# Mutating a minibinder against a bacterial DUF4258 domain-containing protein

The target is a bacterial DUF4258 domain-containing protein.

Target sequence: MENVKYELSQHALIRLQERKVESAWLEQVITQPEKTEPDPDDPALEHRLAAIAERGYRVLRVVCDPRATPLKIITVHFDRSVKGKL

Starting binder, the first template: MSVISRREFRRLARAARRSGISEADQELLYAVEDFLYMREGIMPRPSRAERRQYRLDLRQLRRLRRRVAA

Computed backbone of the complex, before any changes:
Amino acid sequence: MENVKYELSQHALIRLQERKVESAWLEQVITQPEKTEPDPDDPALEHRLAAIAERGYRVLRVVCDPRATPLKIITVHFDRSVKGKL
Amino acid sequence: MSVISRREFRRLARAARRSGISEADQELLYAVEDFLYMREGIMPRPSRAERRQYRLDLRQLRRLRRRVAA
Repeated sequence: MENVKYELSQHALIRLQERKVESAWLEQVITQPEKTEPDPDDPALEHRLAAIAERGYRVLRVVCDPRATPLKIITVHFDRSVKGKL
Repeated sequence: MSVISRREFRRLARAARRSGISEADQELLYAVEDFLYMREGIMPRPSRAERRQYRLDLRQLRRLRRRVAA
């Protein structure tokens, strides 16, 4: 297994803890996204999406800044609008 | 379309959690909360698809409110 480097914003850290998002799921999405899109307001930010098998294939959307080293995670959420449509 | 205020949402969420809710209901509460954050500018703005899903989520939230009030 590769060592995945990333840094969480304070907001993202709190959300991961509150929503019980496992680091393995986050790492899956950022390293193996099924879909990537630019942010509609800041095109330098990316949205990375993948379905999480352990959560019934619900789609985790990760908003990140790929210009940062290590990759900066801005926020995450499960996006119900795209379940089953990746 | 209908919108729930942050204050109304917080009251409902607290009442629902006290009554014991299903995993599906908890996911619904999180989805509505996320949309409120998006509307407030705390999270990236919602897509057109996310706005459509929110309308469906609000209908389900009203059903949850009725169950909690019963």

All structures and binding outcomes described here are computed, not measured.

## Step 1: E50D

Binder Glu50, on helix 3, hydrogen-bonds to target His77 and lies against the like-charged Asp79. Binding-wise, the E50D variant is predicted to be impaired. Asp50 loses the hydrogen bond and the packing but stays near target Asp79, so the shorter side chain probably keeps the repulsion without the compensation.

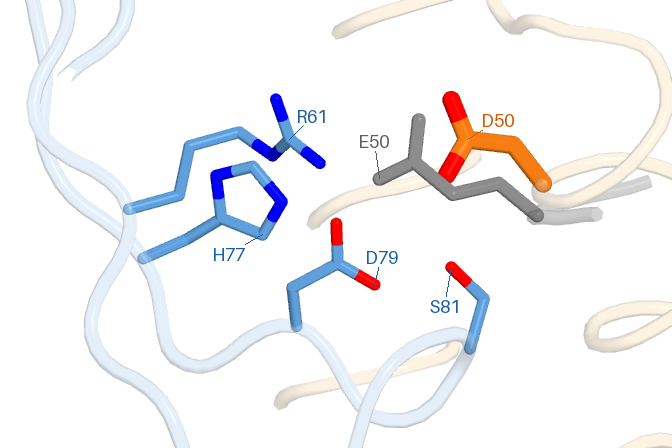
E50D near target His77 and Asp79, with the old side chain gray, the new one orange and target residues blue. Here and below, any dashes link polar atoms that lie close in one sampled model; the text counts only contacts that most of the models share.

## Step 2: E27Y/A31N/I42V

On binder helix 2, Glu27 forms a salt bridge with target Arg58 and Ala31 rests against target Arg80; Ile42, in the binder's loop, grazes target His11. If E27Y/A31N/I42V is introduced, the predicted verdict is severe impairment. No reliable binding mode emerges. Losing the salt bridge may contribute, but the three mutations cannot be separated.

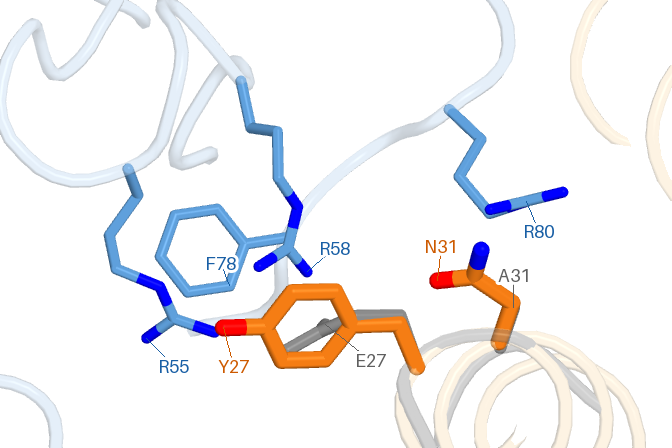
E27Y/A31N overlaid on the template's pose, near target Arg58 and Arg80.

## Step 3: D34G

Binder Asp34, on helix 2, pairs with both Arg15 and Arg19 of the target. Modelled in the complex, the D34G variant seems a much weaker binder. It docks differently, with the Gly34 backbone hydrogen-bonded to target His11. The aspartate probably anchors the original orientation, and glycine may also loosen the helix.

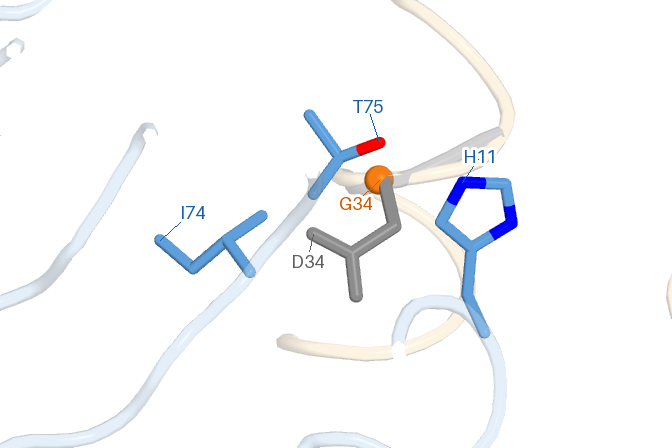
D34G with the two binders superposed, near target His11, Ile74 and Thr75.

## Step 4: L28H

Binder Leu28, on helix 2, only brushes target Arg80. The model's output for L28H is impaired binding. His28 makes the same marginal contact, so the interface offers no explanation; perhaps leucine better supports the binder's own fold.

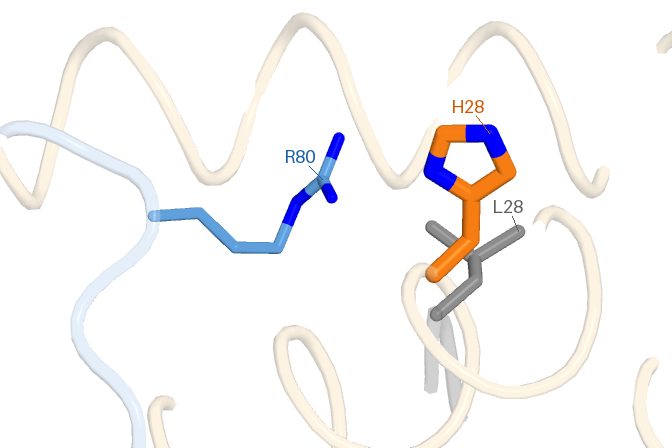
L28H beside target Arg80.

## Step 5: Q53F

Binder Gln53, on helix 3, lies against target Arg80 and Ser81. Introducing Q53F increases predicted affinity, and this variant becomes the template.

Phe53 covers the same two residues, plausibly offering the arginine a broader packing surface. Elsewhere, binder Tyr30 gains a backbone hydrogen bond to target Arg19 and binder Tyr37 meets target His11, while binder Glu27 loses its packing against target Arg58.

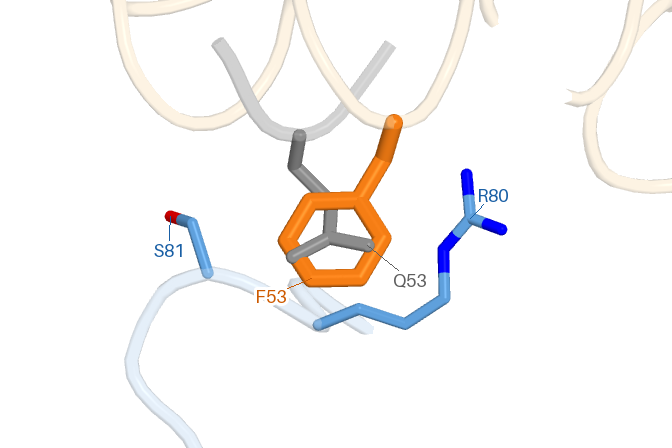
Q53F beside target Arg80 and Ser81.

## Step 6: Y30N

Binder Tyr30, on helix 2, hydrogen-bonds to the backbone of target Glu18 and holds target Arg19 through packing and a backbone hydrogen bond. Against the template, Y30N likely ties on predicted binding, and it is not kept. Asn30 preserves both interactions with Arg19, suggesting that the ring and its bond to Glu18 are dispensable.

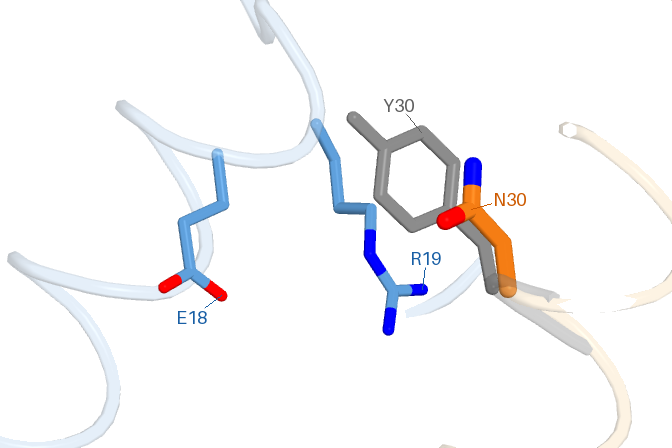
Y30N beside target Glu18 and Arg19.

## Step 7: A49Y

Binder Ala49, on helix 3, makes glancing contact with target Ser81. Binding-wise, the A49Y variant is predicted to be badly impaired. The binder can no longer be placed with confidence. A tyrosine ring may simply need more room than this site allows.

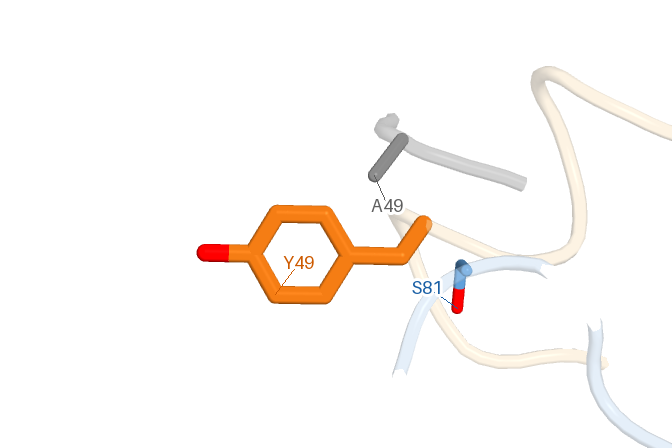
A49Y beside target Ser81.

## Step 8: S19A

Binder Ser19, on helix 1, has no lasting contact with the target. If S19A is introduced, the computed verdict is essentially no change, and the template stands. Ala19 is equally uninvolved, which probably explains the tolerance.

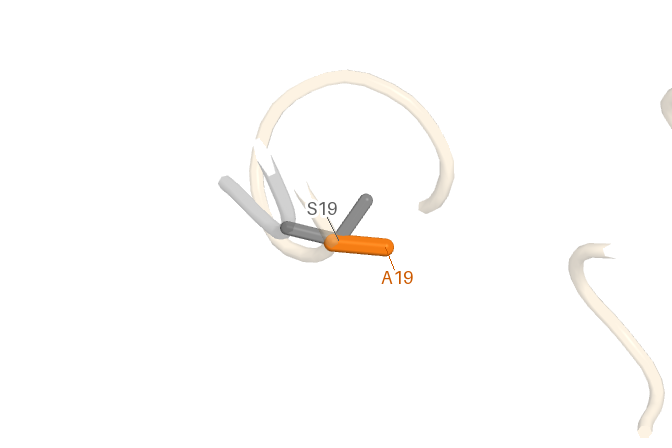
S19A, with no target residue near enough to draw.

## Step 9: Y30E/A49G/D57L

Binder Tyr30 engages target Glu18 and Arg19, binder Ala49 grazes target Ser81, and binder Asp57, on helix 3, forms a salt bridge with target Arg80. In the modelled complex, Y30E/A49G/D57L appears to bind far more weakly.

Glu30 keeps hold of target Arg19 and pairs with Arg80, and binder Glu23 gains a bridge to target Arg58. Gly49 remains marginal, while Leu57 leaves the interface. Losing the Asp57 bridge or putting glycine in a helix could outweigh the new ion pairs, though neither is tested alone.

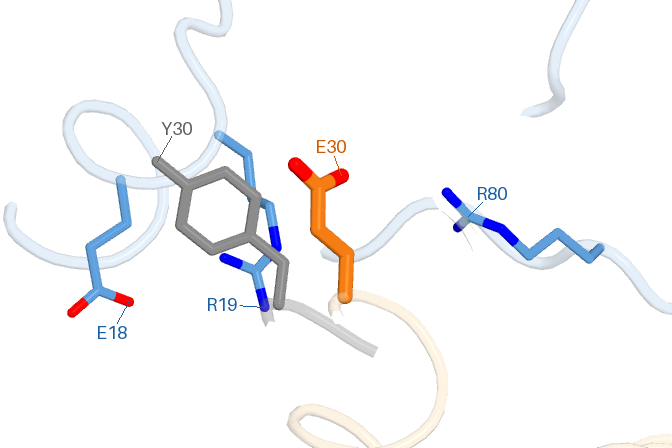
Y30E among target Glu18, Arg19 and Arg80.

## Step 10: Y30D/E50Q/F53Q

In the template, Tyr30 contacts target Glu18 and Arg19, Glu50 bonds to target His77 beside Asp79, and Phe53 covers target Arg80 and Ser81. The model returns improved binding for Y30D/E50Q/F53Q, making it the new template.

Asp30 forms a salt bridge with target Arg19, and Gln50 hydrogen-bonds to target Asp79 where glutamate faced repulsion. The restored Gln53 keeps the same partners, and binder Asp34 now also leans on target His77. Since phenylalanine was preferred at 53 earlier, the gain probably comes from better charge matching at 30, 50 or both.

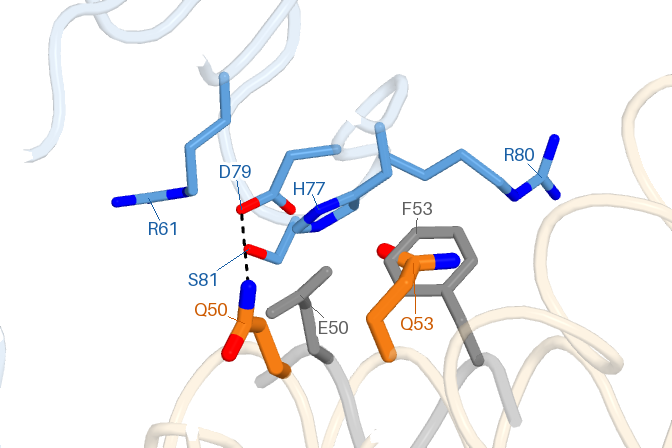
E50Q/F53Q near target His77, Asp79, Arg80 and Ser81.

## Step 11: D34W/Y37Q/A49T

Binder Asp34 bridges target Arg15 and Arg19 and touches His77. One helical turn along, binder Tyr37 rests on target Arg15, while binder Ala49 skims target Ser81. Introducing D34W/Y37Q/A49T sharply decreases predicted affinity. The complex has no dependable arrangement. Replacing the central acid with a bulky indole is the obvious suspect, given D34G, but the other mutations may contribute.

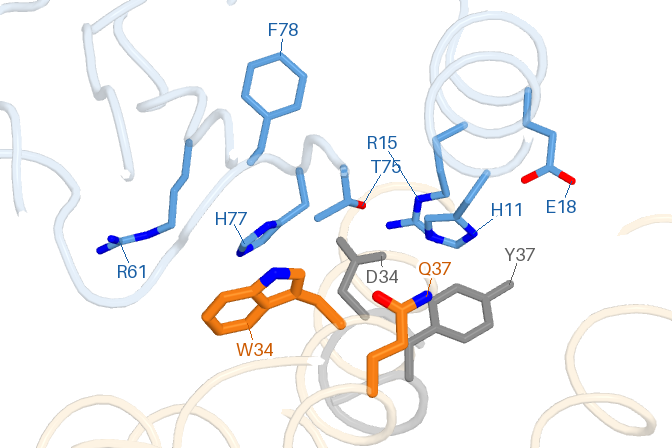
D34W/Y37Q near target His11, Arg15 and His77.

## Step 12: D30W/Q50Y

Binder Asp30 pairs with target Arg19, and binder Gln50 hydrogen-bonds to target Asp79. Against the template, D30W/Q50Y likely loses heavily on predicted binding. Both rings still lie against those partners, but the salt bridge and hydrogen bond are gone. Added bulk apparently cannot replace polar pairing at one or both sites.

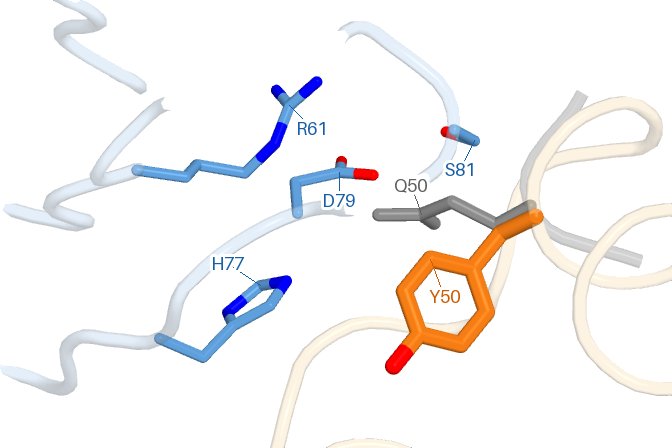
Q50Y near target Arg61, His77 and Asp79.

## Step 13: E23Q/M43Y/Q60S

Binder Glu23, on helix 2, brushes target Arg55; Met43, in the binder's loop, sits against target His77; binder Gln60, on helix 3, has no steady partner. Binding-wise, E23Q/M43Y/Q60S is computed to be impaired.

Gln23 and Ser60 remain peripheral. Tyr43 contacts target His11, Arg15 and Thr75 instead of His77, and binder Asp34 loses its bridge to target Arg15. The ring may disturb that ion pair, at a cost that extra loop contacts with target Asp39, Pro40 and Asp41 do not repay, although M43Y is not isolated.

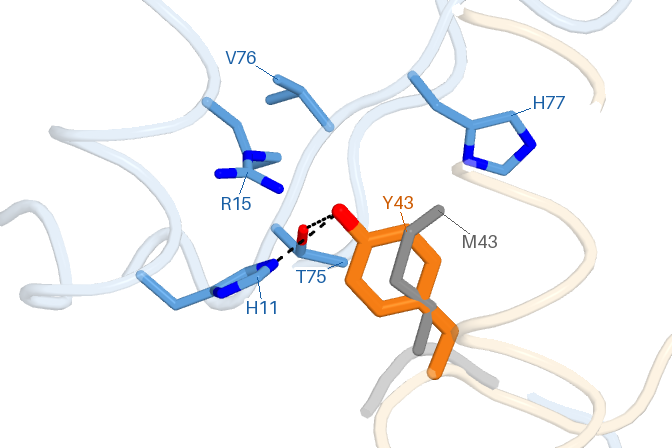
M43Y among target His11, Arg15, Thr75 and His77.

## Step 14: L56E

Binder Leu56, on helix 3, makes no persistent target contact. With L56E introduced, the expected verdict for binding is little or no change, so the template stays. Glu56 finds no partner either, suggesting that negative charge needs precise placement to help.

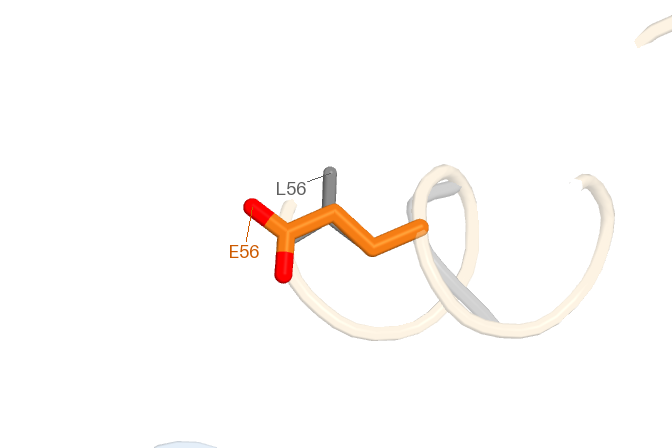
L56E, with no target residue within drawing range.

## Step 15: L28T/I42V/Q60M

Binder Leu28 and Ile42 lightly touch target Arg80 and His11, respectively, while binder Gln60 has no regular contact. Modelled with the target, L28T/I42V/Q60M looks a far weaker binder. It adopts another orientation, with none of the new residues steadily engaged. Such faint original contacts hardly explain this; altered packing within the binder is possible, as with L28H.

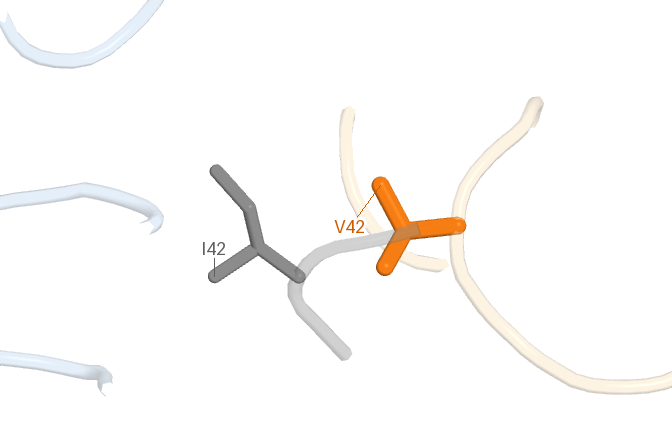
I42V with the two binders superposed and no target residue near enough to draw.

## Step 16: L12V

Binder Leu12 lies on helix 1, outside the interface. The model reports essentially unaltered binding for L12V, which is not carried forward. Val12 also stays clear of the target, and the fold seems to accommodate the smaller side chain.

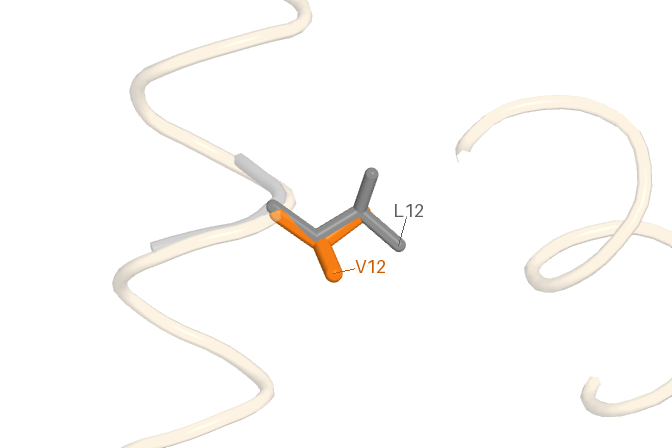
L12V, with no target residue close enough to show.

## Step 17: D30N/D34T/D57L

Binder Asp30 pairs with target Arg19, binder Asp34 with target Arg15 and Arg19, and binder Asp57 with target Arg80. Introducing D30N/D34T/D57L greatly decreases computed affinity. No convincing docking remains, probably because so much charge pairing disappears at once. Asparagine was tolerated at 30 earlier, so suspicion falls more on 34 and 57.

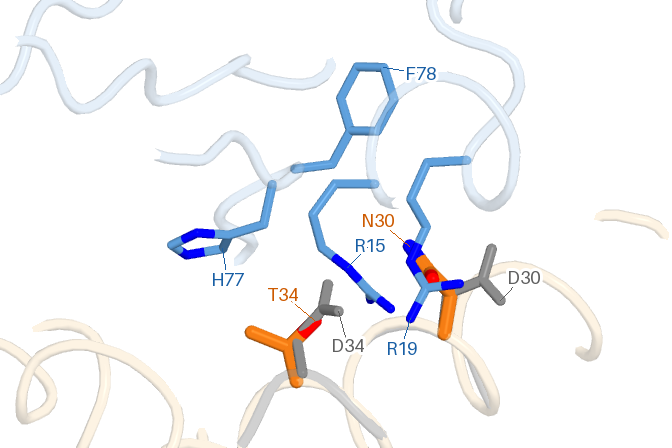
D30N/D34T overlaid on the template's pose, near target Arg15, Arg19 and His77.

## Step 18: Y37D/L58R

Binder Tyr37 lies against target Arg15, whereas binder Leu58, on helix 3, has no stable target contact. Against the template, Y37D/L58R likely wins on predicted binding, and both mutations are kept.

Asp37 forms a salt bridge with target Arg15, and binder Ile42 and Met43 settle against target His11, although binder Ala31 leaves target Arg80. The binder's new Arg58 does not engage the target. The added bridge is the likelier cause, but an indirect effect of L58R cannot be excluded.

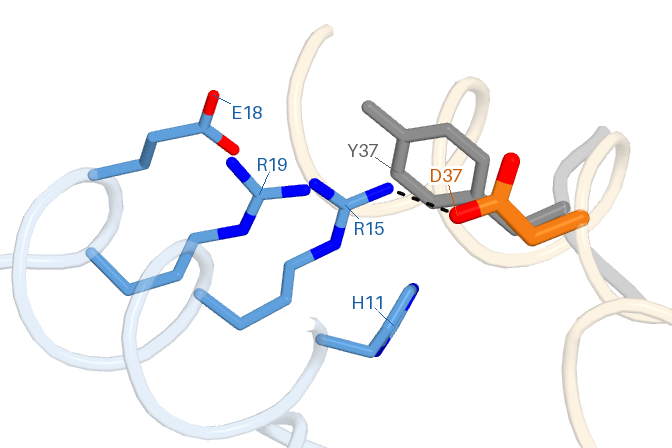
Y37D near target His11, Arg15, Glu18 and Arg19.

## The design carrying Y30D/Y37D/E50Q/L58R

The best design is the one from step 18, which differs from the start by Y30D/Y37D/E50Q/L58R. It is predicted to bind far better than the starting binder, with a confidently modelled interface.

Final sequence: MSVISRREFRRLARAARRSGISEADQELLDAVEDFLDMREGIMPRPSRAQRRQYRLDRRQLRRLRRRVAA

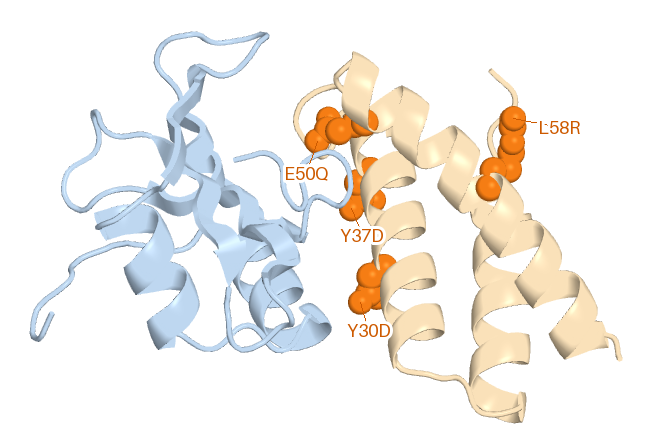
The whole final complex, with the target pale blue, the binder pale orange and side chains that differ from the start as orange spheres.

## What this target wants from a binder

The predictions favor acids placed directly opposite the target's arginines. On binder helix 2, Asp30 and Glu33 meet target Arg19, Asp37 meets target Arg15, and Asp34 spans both; every variant lacking Asp34 fares far worse. Binder Glu27 and Asp57 extend the pattern to target Arg58 and Arg80, though they are mutated only in combinations. Opposite target Asp79, the favored residue is a neutral hydrogen-bonding one with enough reach, binder Gln50.

Packing completes the modelled interface. Binder Met38, Ile42 and Met43 between them cover target His77 and His11, binder Pro44 sits against target His47 and Val63, and binder Arg45 lies along target Pro40 while pairing with Asp41. Over target Arg80 and Ser81, binder position 53 accepts glutamine, although phenylalanine does better in the only direct comparison.

The predictions argue for keeping binder Leu28 and a small Ala49, and against shortening residue 50 to aspartate. Combined mutations also caution against tryptophan at 30, valine at 42 and tyrosine at 43 or 50. Single mutations away from the interface bring no predicted gain, even when they add negative charge.